# A nanobody interface with a Saccharibacteria HIT family protein

## The starting complex

The starting design is a 116-residue nanobody (VHH) set against a HIT family protein from Candidatus Saccharibacteria bacterium oral taxon 488. All structures and binding effects described here come from computation, not from experiment.

Target: MAVLDKNQCYLGKSFITLRQHKETLSDLDEVDWAELYQVIRQLEQAVKEAFGADVCNWECLMNNAVKAGQPTHVHWHLYPRYLGGATFAGEEFPDPKWPRHLEDAVHMVGDEIFREIMQALRSRLAGD

Starting nanobody: QVQLVESGGGLVQPRGSLRLSCAASGFALSDYYASWYRQAPGKEREMVSTIDYFGEFTNYSDSVKGRFTISRDNAKNTVYLHMNSLKPEDTAVYYCNAVNPDSRPWGQGTQVTVSS

Predicted complex (target, then binder):
């Protein structure tokens, strides 16, 4: 299941979460991996086509759940990256520390622009 | 204190209808994708439907497409599942779930029983 992140410090920043609960990557079976592969492929294509992403960075981090005393749950973050930044719906999305990751950066957009970002991705995930 | 509370479950006849509600407290549901899951006896919990932040994009499992409708009312901090044309195979505990990058809260569940 792919979800758009409310924090758009990178335009199109999203995450993928498993529908079934799996605590670690080694718990995923071949069906899980095949489904994940399809979602990753579609989502990378979508951010490239909609926003001009130059590269997609991914991470899968479990440590915060352990720190909180909670069961881990497999999920993946997508960070689309932009050489020279991006513009969408009249809003600027700079990538000022390229190639380094933006630690603790926050870029909240208004609901109208956020909806436009969602619609741009949804139209490319739902239908060719 | 983060909490999701489902209501509206019960016993219903085949081809009947039910409306489930999921009320959120301690957080703004508008910051989350919302989902309904169900778990029948002896089966794993399965996703039934999902809805985006604004209620504009929805997904349904094949088993419920055309019969169930997910909706949300962010002003009331609530998600709904309208279930029509109910079948015995829809008998399950129905769970509300919300997800964002930081958290994945669940409700306690509400029982739906479809019998002749």

Numbering is sequential along each chain, not by an antibody scheme. In CDR2, F54, E56 and F57 lie along the target helix spanning D111 to R122, while Y53 reaches between that helix and the target's N-terminal segment. Y33 of CDR1 rests on the same segment. CDR3 meets target F15 and H73, and framework residues Y37 and M47 touch target R19. Each variant is built on, and compared with, the best design so far, called the template.

## The target helix and its neighboring strands

Y33F/F54L/F57V/P101L changes the residues touching, respectively, target M1 and V3, the helix from D111 to M118, R122, and D5 and F15. Predicted affinity is lower. L54 keeps only target D111 and F114, L101 trades D5 for H77, and Y53 loses its hydrogen bond to the target L4 backbone. Thinner coverage of the helix may contribute, though no mutation is isolated.

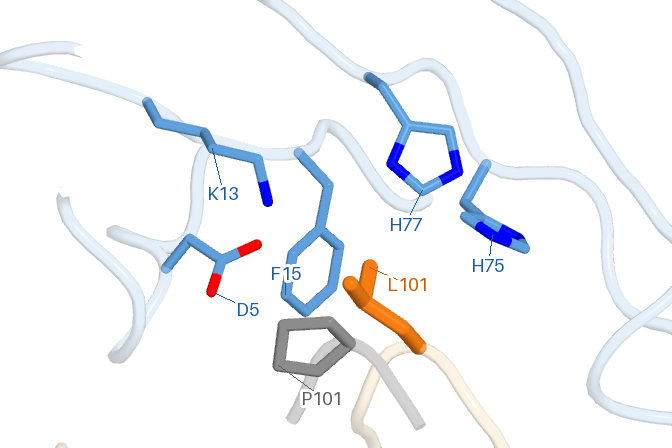
P101L near target D5, F15 and H77, with the old side chain gray, the new one orange and target residues blue. Only one of the repeated predictions is pictured each time, with dashes for its possible hydrogen bonds; the description keeps to bonds found in a majority of the models.

T58D alters a CDR2 residue with no steady target contact. Computed binding is about the same, and the template stays. The aspartate likewise finds no lasting partner.

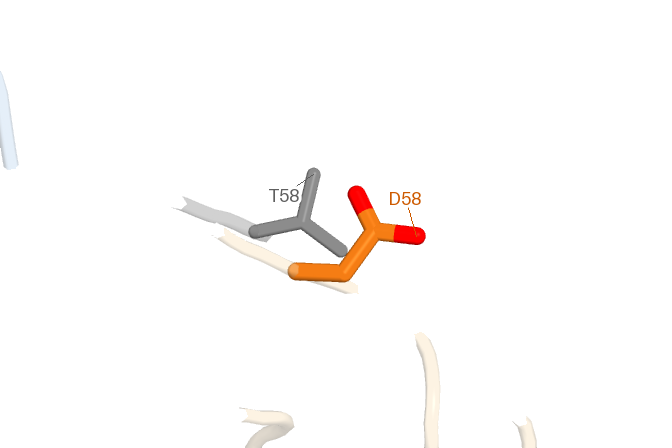
T58D, with no target residue near enough to draw.

Y53N replaces the tyrosine that lies against target V3, K6 and F114 and hydrogen-bonds to the L4 backbone. The variant comes out behind in the prediction. N53 touches only target M118, and is probably too short to bridge strand and helix.

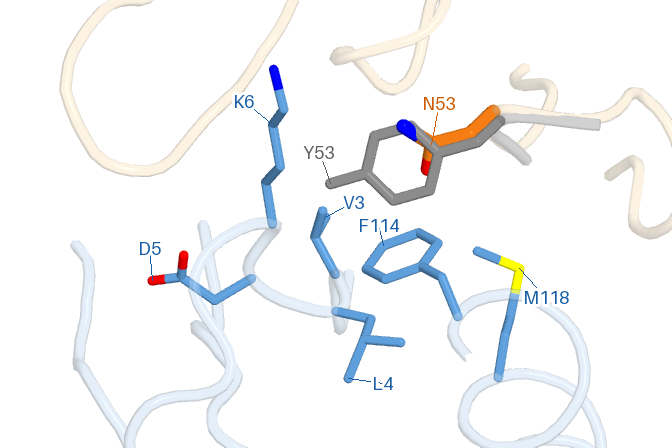
Y53N among target V3, L4, K6, F114 and M118.

S35A/F54Y changes a CDR1 serine without steady contact and the ring covering target D111, F114, R115 and M118. Predicted affinity is essentially unchanged, so neither mutation is kept. Y54 preserves those contacts and hydrogen-bonds to target D111, a gain perhaps offset by the cost of stripping water from the polar groups.

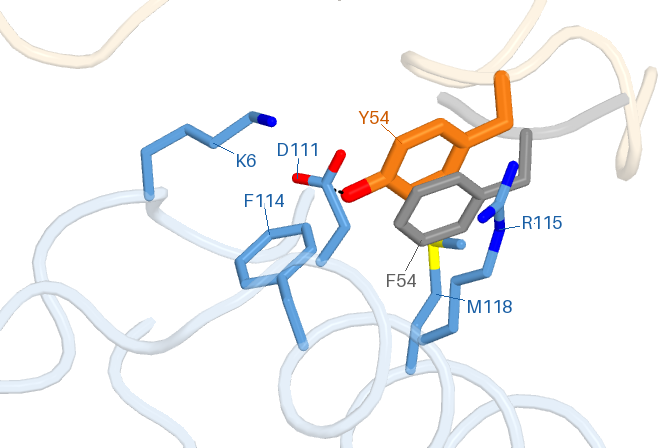
F54Y beside target D111, F114, R115 and M118.

Y53F/R104E removes the hydroxyl at the target L4 site and reverses the charge of the CDR3 residue hydrogen-bonded to target H73. The pair is computed to be unfavorable. The nanobody shifts, F53 loses target V3 and the L4 bond, and E104 merely grazes Q70, H73 and H75. Either mutation could be responsible.

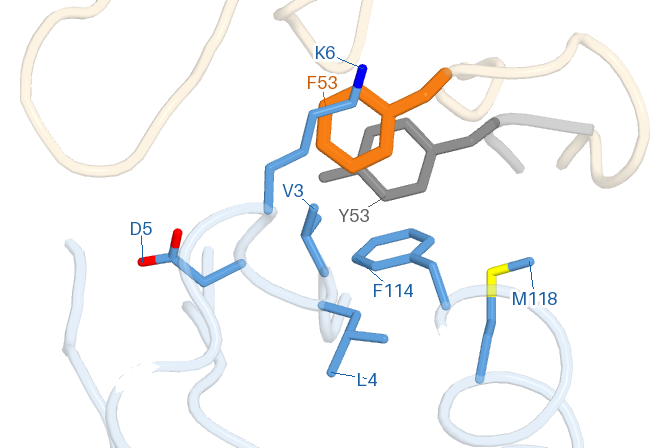
Y53F near target V3, L4, K6 and F114.

E56H/N59E replaces the salt-bridge partner of target R115 and an asparagine with no steady contact. It comes out level with the template, which is retained. H56 hydrogen-bonds to target D111 and E59 pairs with R122, but F54 slips off R115 and M118. Gains and losses may cancel.

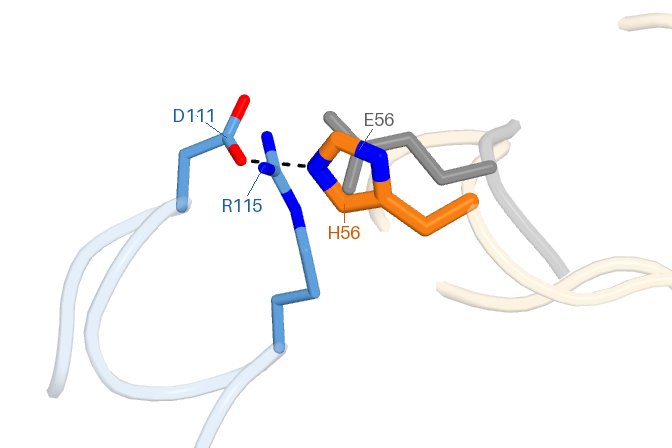
E56H beside target D111 and R115, with the old binder laid onto the new pose.

## Around target K6 and M118

S30L/N59G changes a CDR1 serine that brushes target K6, together with the unengaged N59. Computed binding hardly moves, and the template stands. L30 still only brushes the lysine, and G59 makes no steady contact.

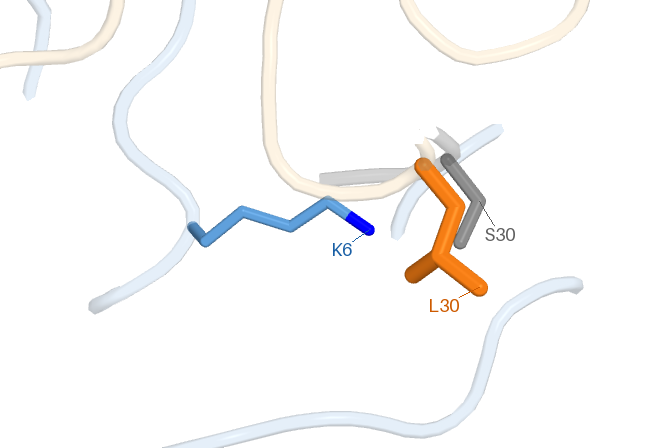
S30L near target K6.

D52E lengthens the acidic CDR2 side chain lying against target M118. Predicted affinity is higher, and this variant becomes the template. E52 touches the same methionine. The extra methylene may fit it better, but the contacts do not explain the gain.

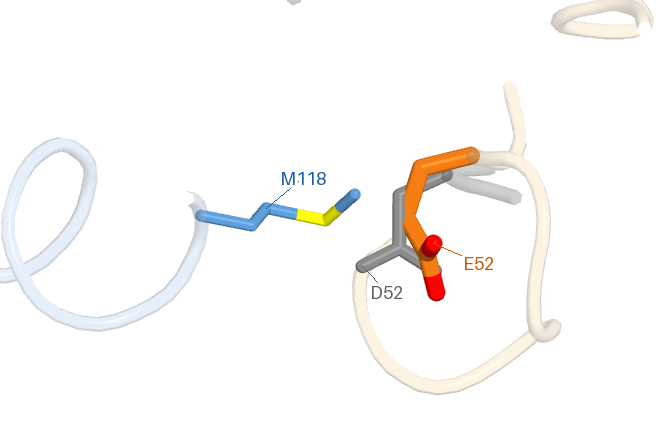
D52E beside target M118.

Y53V replaces a ring that now touches target K6, F114 and M118 while still bonding to L4. Computed binding goes down sharply. V53 retains only target F114, and the backbone of binder S30 loses a hydrogen bond to K6. A short, branched side chain apparently cannot fill this space, even though it is nonpolar.

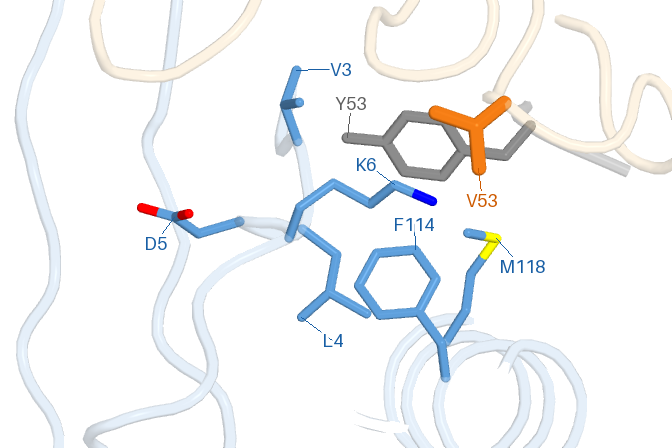
Y53V among target L4, K6, F114 and M118.

Y53E/R104Y changes the same tyrosine and the arginine now hydrogen-bonded to target H21 and H73. It comes out behind in the prediction. E53 has only glancing contacts, Y104 rests on H73 without those bonds, and binder D31 loses a salt bridge to target K6. A carboxylate probably suits the largely nonpolar site at 53 poorly, though the two effects cannot be separated.

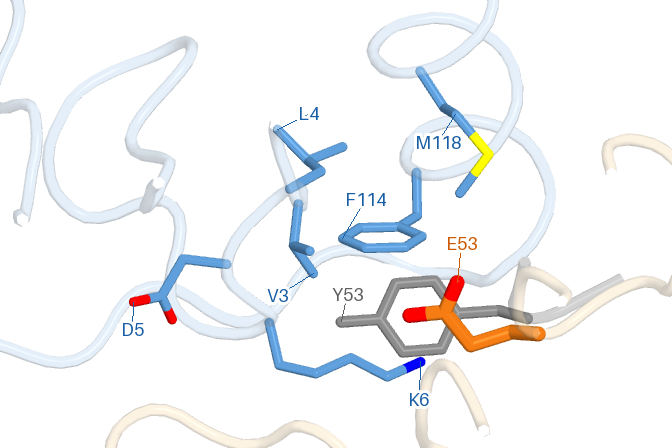
Y53E near target L4, K6, F114 and M118.

D31W puts tryptophan in place of the CDR1 aspartate paired with target K6. The mutation is computed to be strongly unfavorable. W31 lies against target K6 and M108, while the salt bridge and the S30 backbone bond disappear. Lost charge pairing may be only part of the cause, since the bulky ring could also disturb the loop.

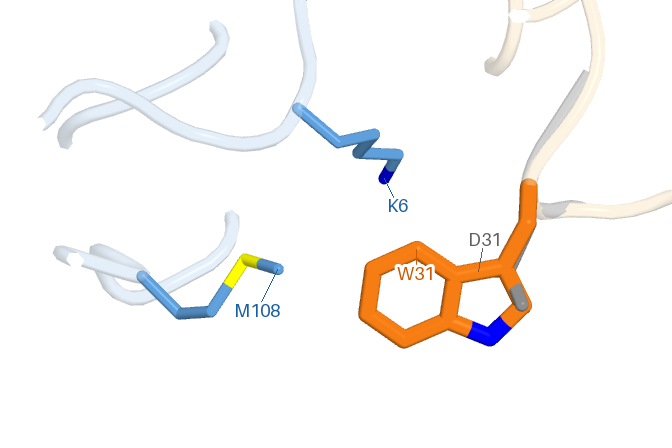
W31 of the D31W variant beside target K6 and M108.

## The N-terminal strand and the surfaces on either side

S30R/Y33R replaces the serine whose backbone bonds to target K6 and the ring on target M1 and V3. Predicted affinity is much lower. R30 scarcely reaches K6, R33 bonds to the target A2 backbone but leaves M1, and binder E56 loses its salt bridge to R115. Positive charge may be unwelcome near this lysine and the nonpolar strand.

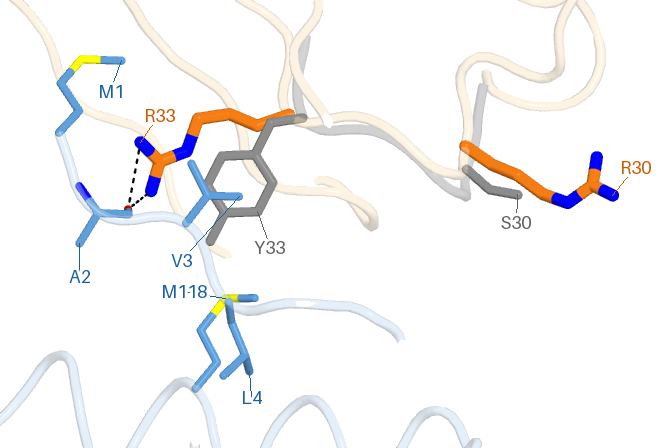
Y33R and S30R, with target M1, A2, V3, L4 and M118.

E56D/F57Y shortens the acid paired with target R115 and adds a hydroxyl to the ring on M118, Q119 and R122. Computed binding goes up, and both mutations enter the template. Each position keeps its partners, while binder Y33 gains a hydrogen bond to the target L4 backbone and N59 gains one to R122. The pair may seat CDR2 better on the helix.

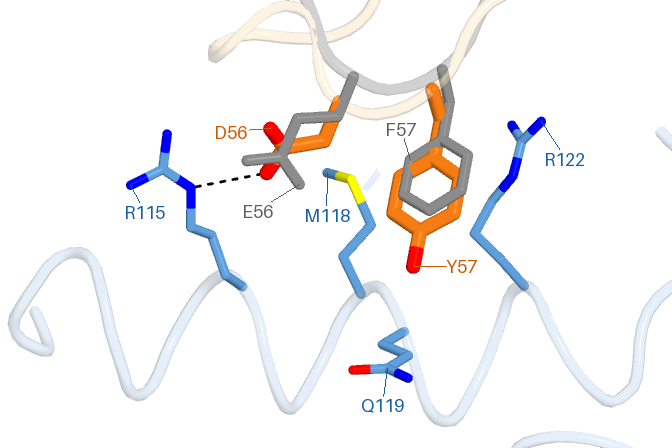
E56D and F57Y along target R115, M118, Q119 and R122.

Y33I/D56T changes the tyrosine now touching target M1, V3, L4 and M118, and the aspartate paired with R115. This combination is computed to be unfavorable. I33 keeps only M1 and V3, neutral T56 barely reaches R115, and the bonds from CDR1 to target K6 vanish. Losing the R115 salt bridge without compensation is one plausible cause.

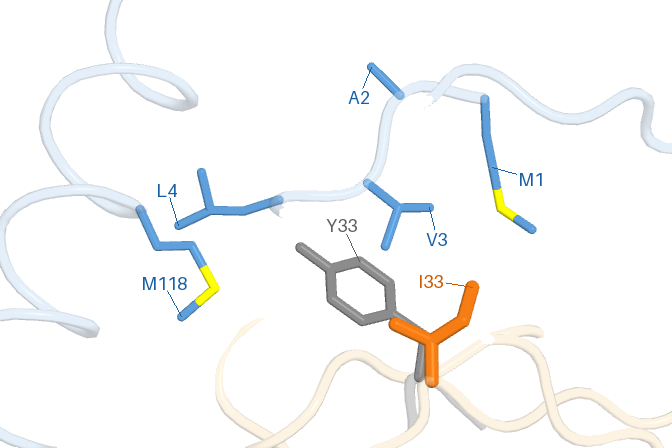
Y33I near target M1, V3, L4 and M118.

D31W/Y33M/T50V/D56Y replaces both acids paired with target K6 and R115, the same tyrosine, and a CDR2 threonine on target M1. It falls far behind in the prediction. Both salt bridges go, M33 holds only M1 and V3, V50 has no steady contact, and Y56 lies on D111 and R115. Given its effect alone, D31W could explain much of the drop.

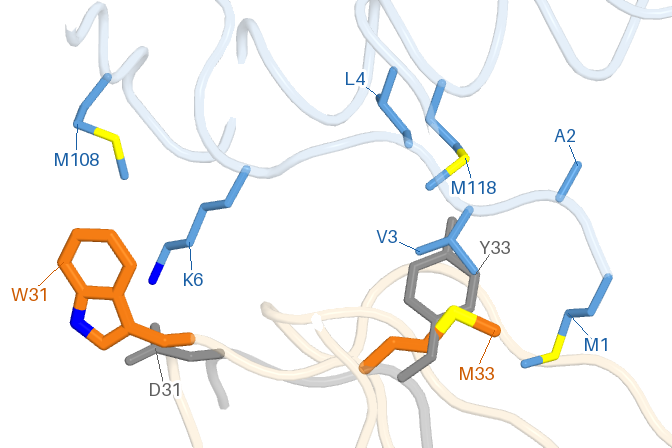
Y33M and D31W with target M1, V3, K6 and M108.

Y33N/T50S/P101A/R104M changes the residues on the N-terminal strand, the proline on target D5 and F15, and the arginine bonded to H21 and H73. Predicted affinity is higher, and all four mutations are carried forward. N33 touches only target V3, S50 keeps M1, and A101 keeps F15. M104 spreads across F15, H73 and H75, while framework Y37 leaves R19, hydrogen-bonds to H73 and the L18 backbone, and touches H21. The S30 and D31 bonds to target K6 are lost, so neither is indispensable. Better packing around the histidines may outweigh these losses, although no single mutation can be credited.

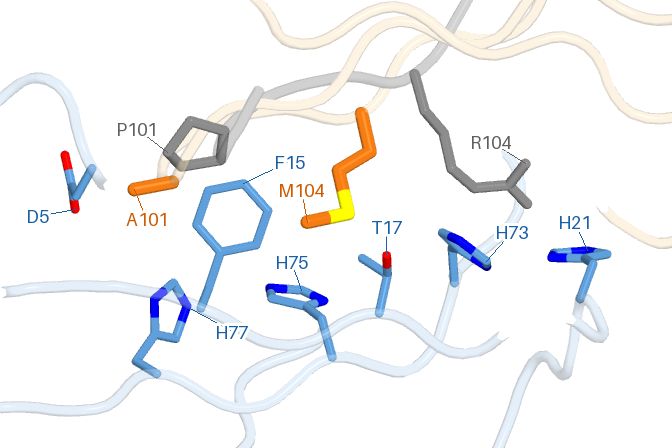
R104M and P101A near target F15, H21, H73 and H75.

## What the target asks of a binder

The best design carries Y33N/T50S/D52E/E56D/F57Y/P101A/R104M. Its predicted affinity is far higher than that of the start, and its interface is modelled with confidence.

Final nanobody: QVQLVESGGGLVQPRGSLRLSCAASGFALSDYNASWYRQAPGKEREMVSSIEYFGDYTNYSDSVKGRFTISRDNAKNTVYLHMNSLKPEDTAVYYCNAVNADSMPWGQGTQVTVSS

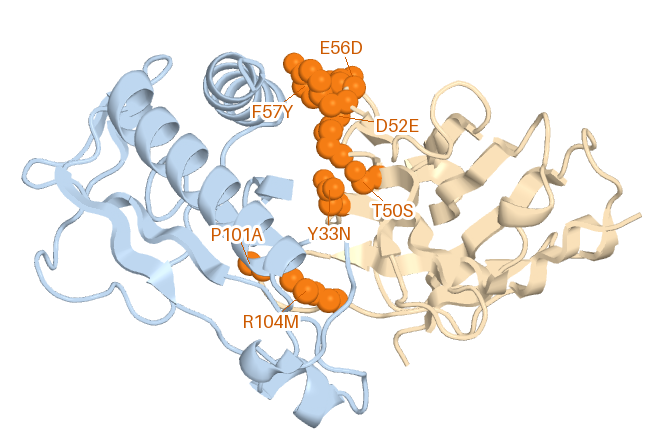
The final complex, with the target pale blue, the binder pale orange and side chains that differ from the start as orange spheres.

The predictions favor an interface built around CDR2. Position 53 calls for tyrosine, which both fills the space between target V3, K6 and F114 and bonds to the L4 backbone. Along the helix, they favor glutamate over aspartate at 52, aromatic rings at 54 and 57, and an acid at 56 facing target R115. Histidine at 56 is tolerated alongside N59E.

On the other side, the favored arrangement places A101 and a flexible, nonpolar M104 against target F15, with M104 and framework Y37 engaging the nearby histidines. It comes with the smaller polar residues N33 and S50, and the evidence supports these four mutations only as a set. The substitutions tried at 35, 58 and 59 bring no net predicted gain.

The clearest things to avoid are a short side chain at 53 and tryptophan at 31. The predictions also disfavor paired arginines at 30 and 33 and, less conclusively, trading the rings at 54 and 57 for smaller aliphatic residues.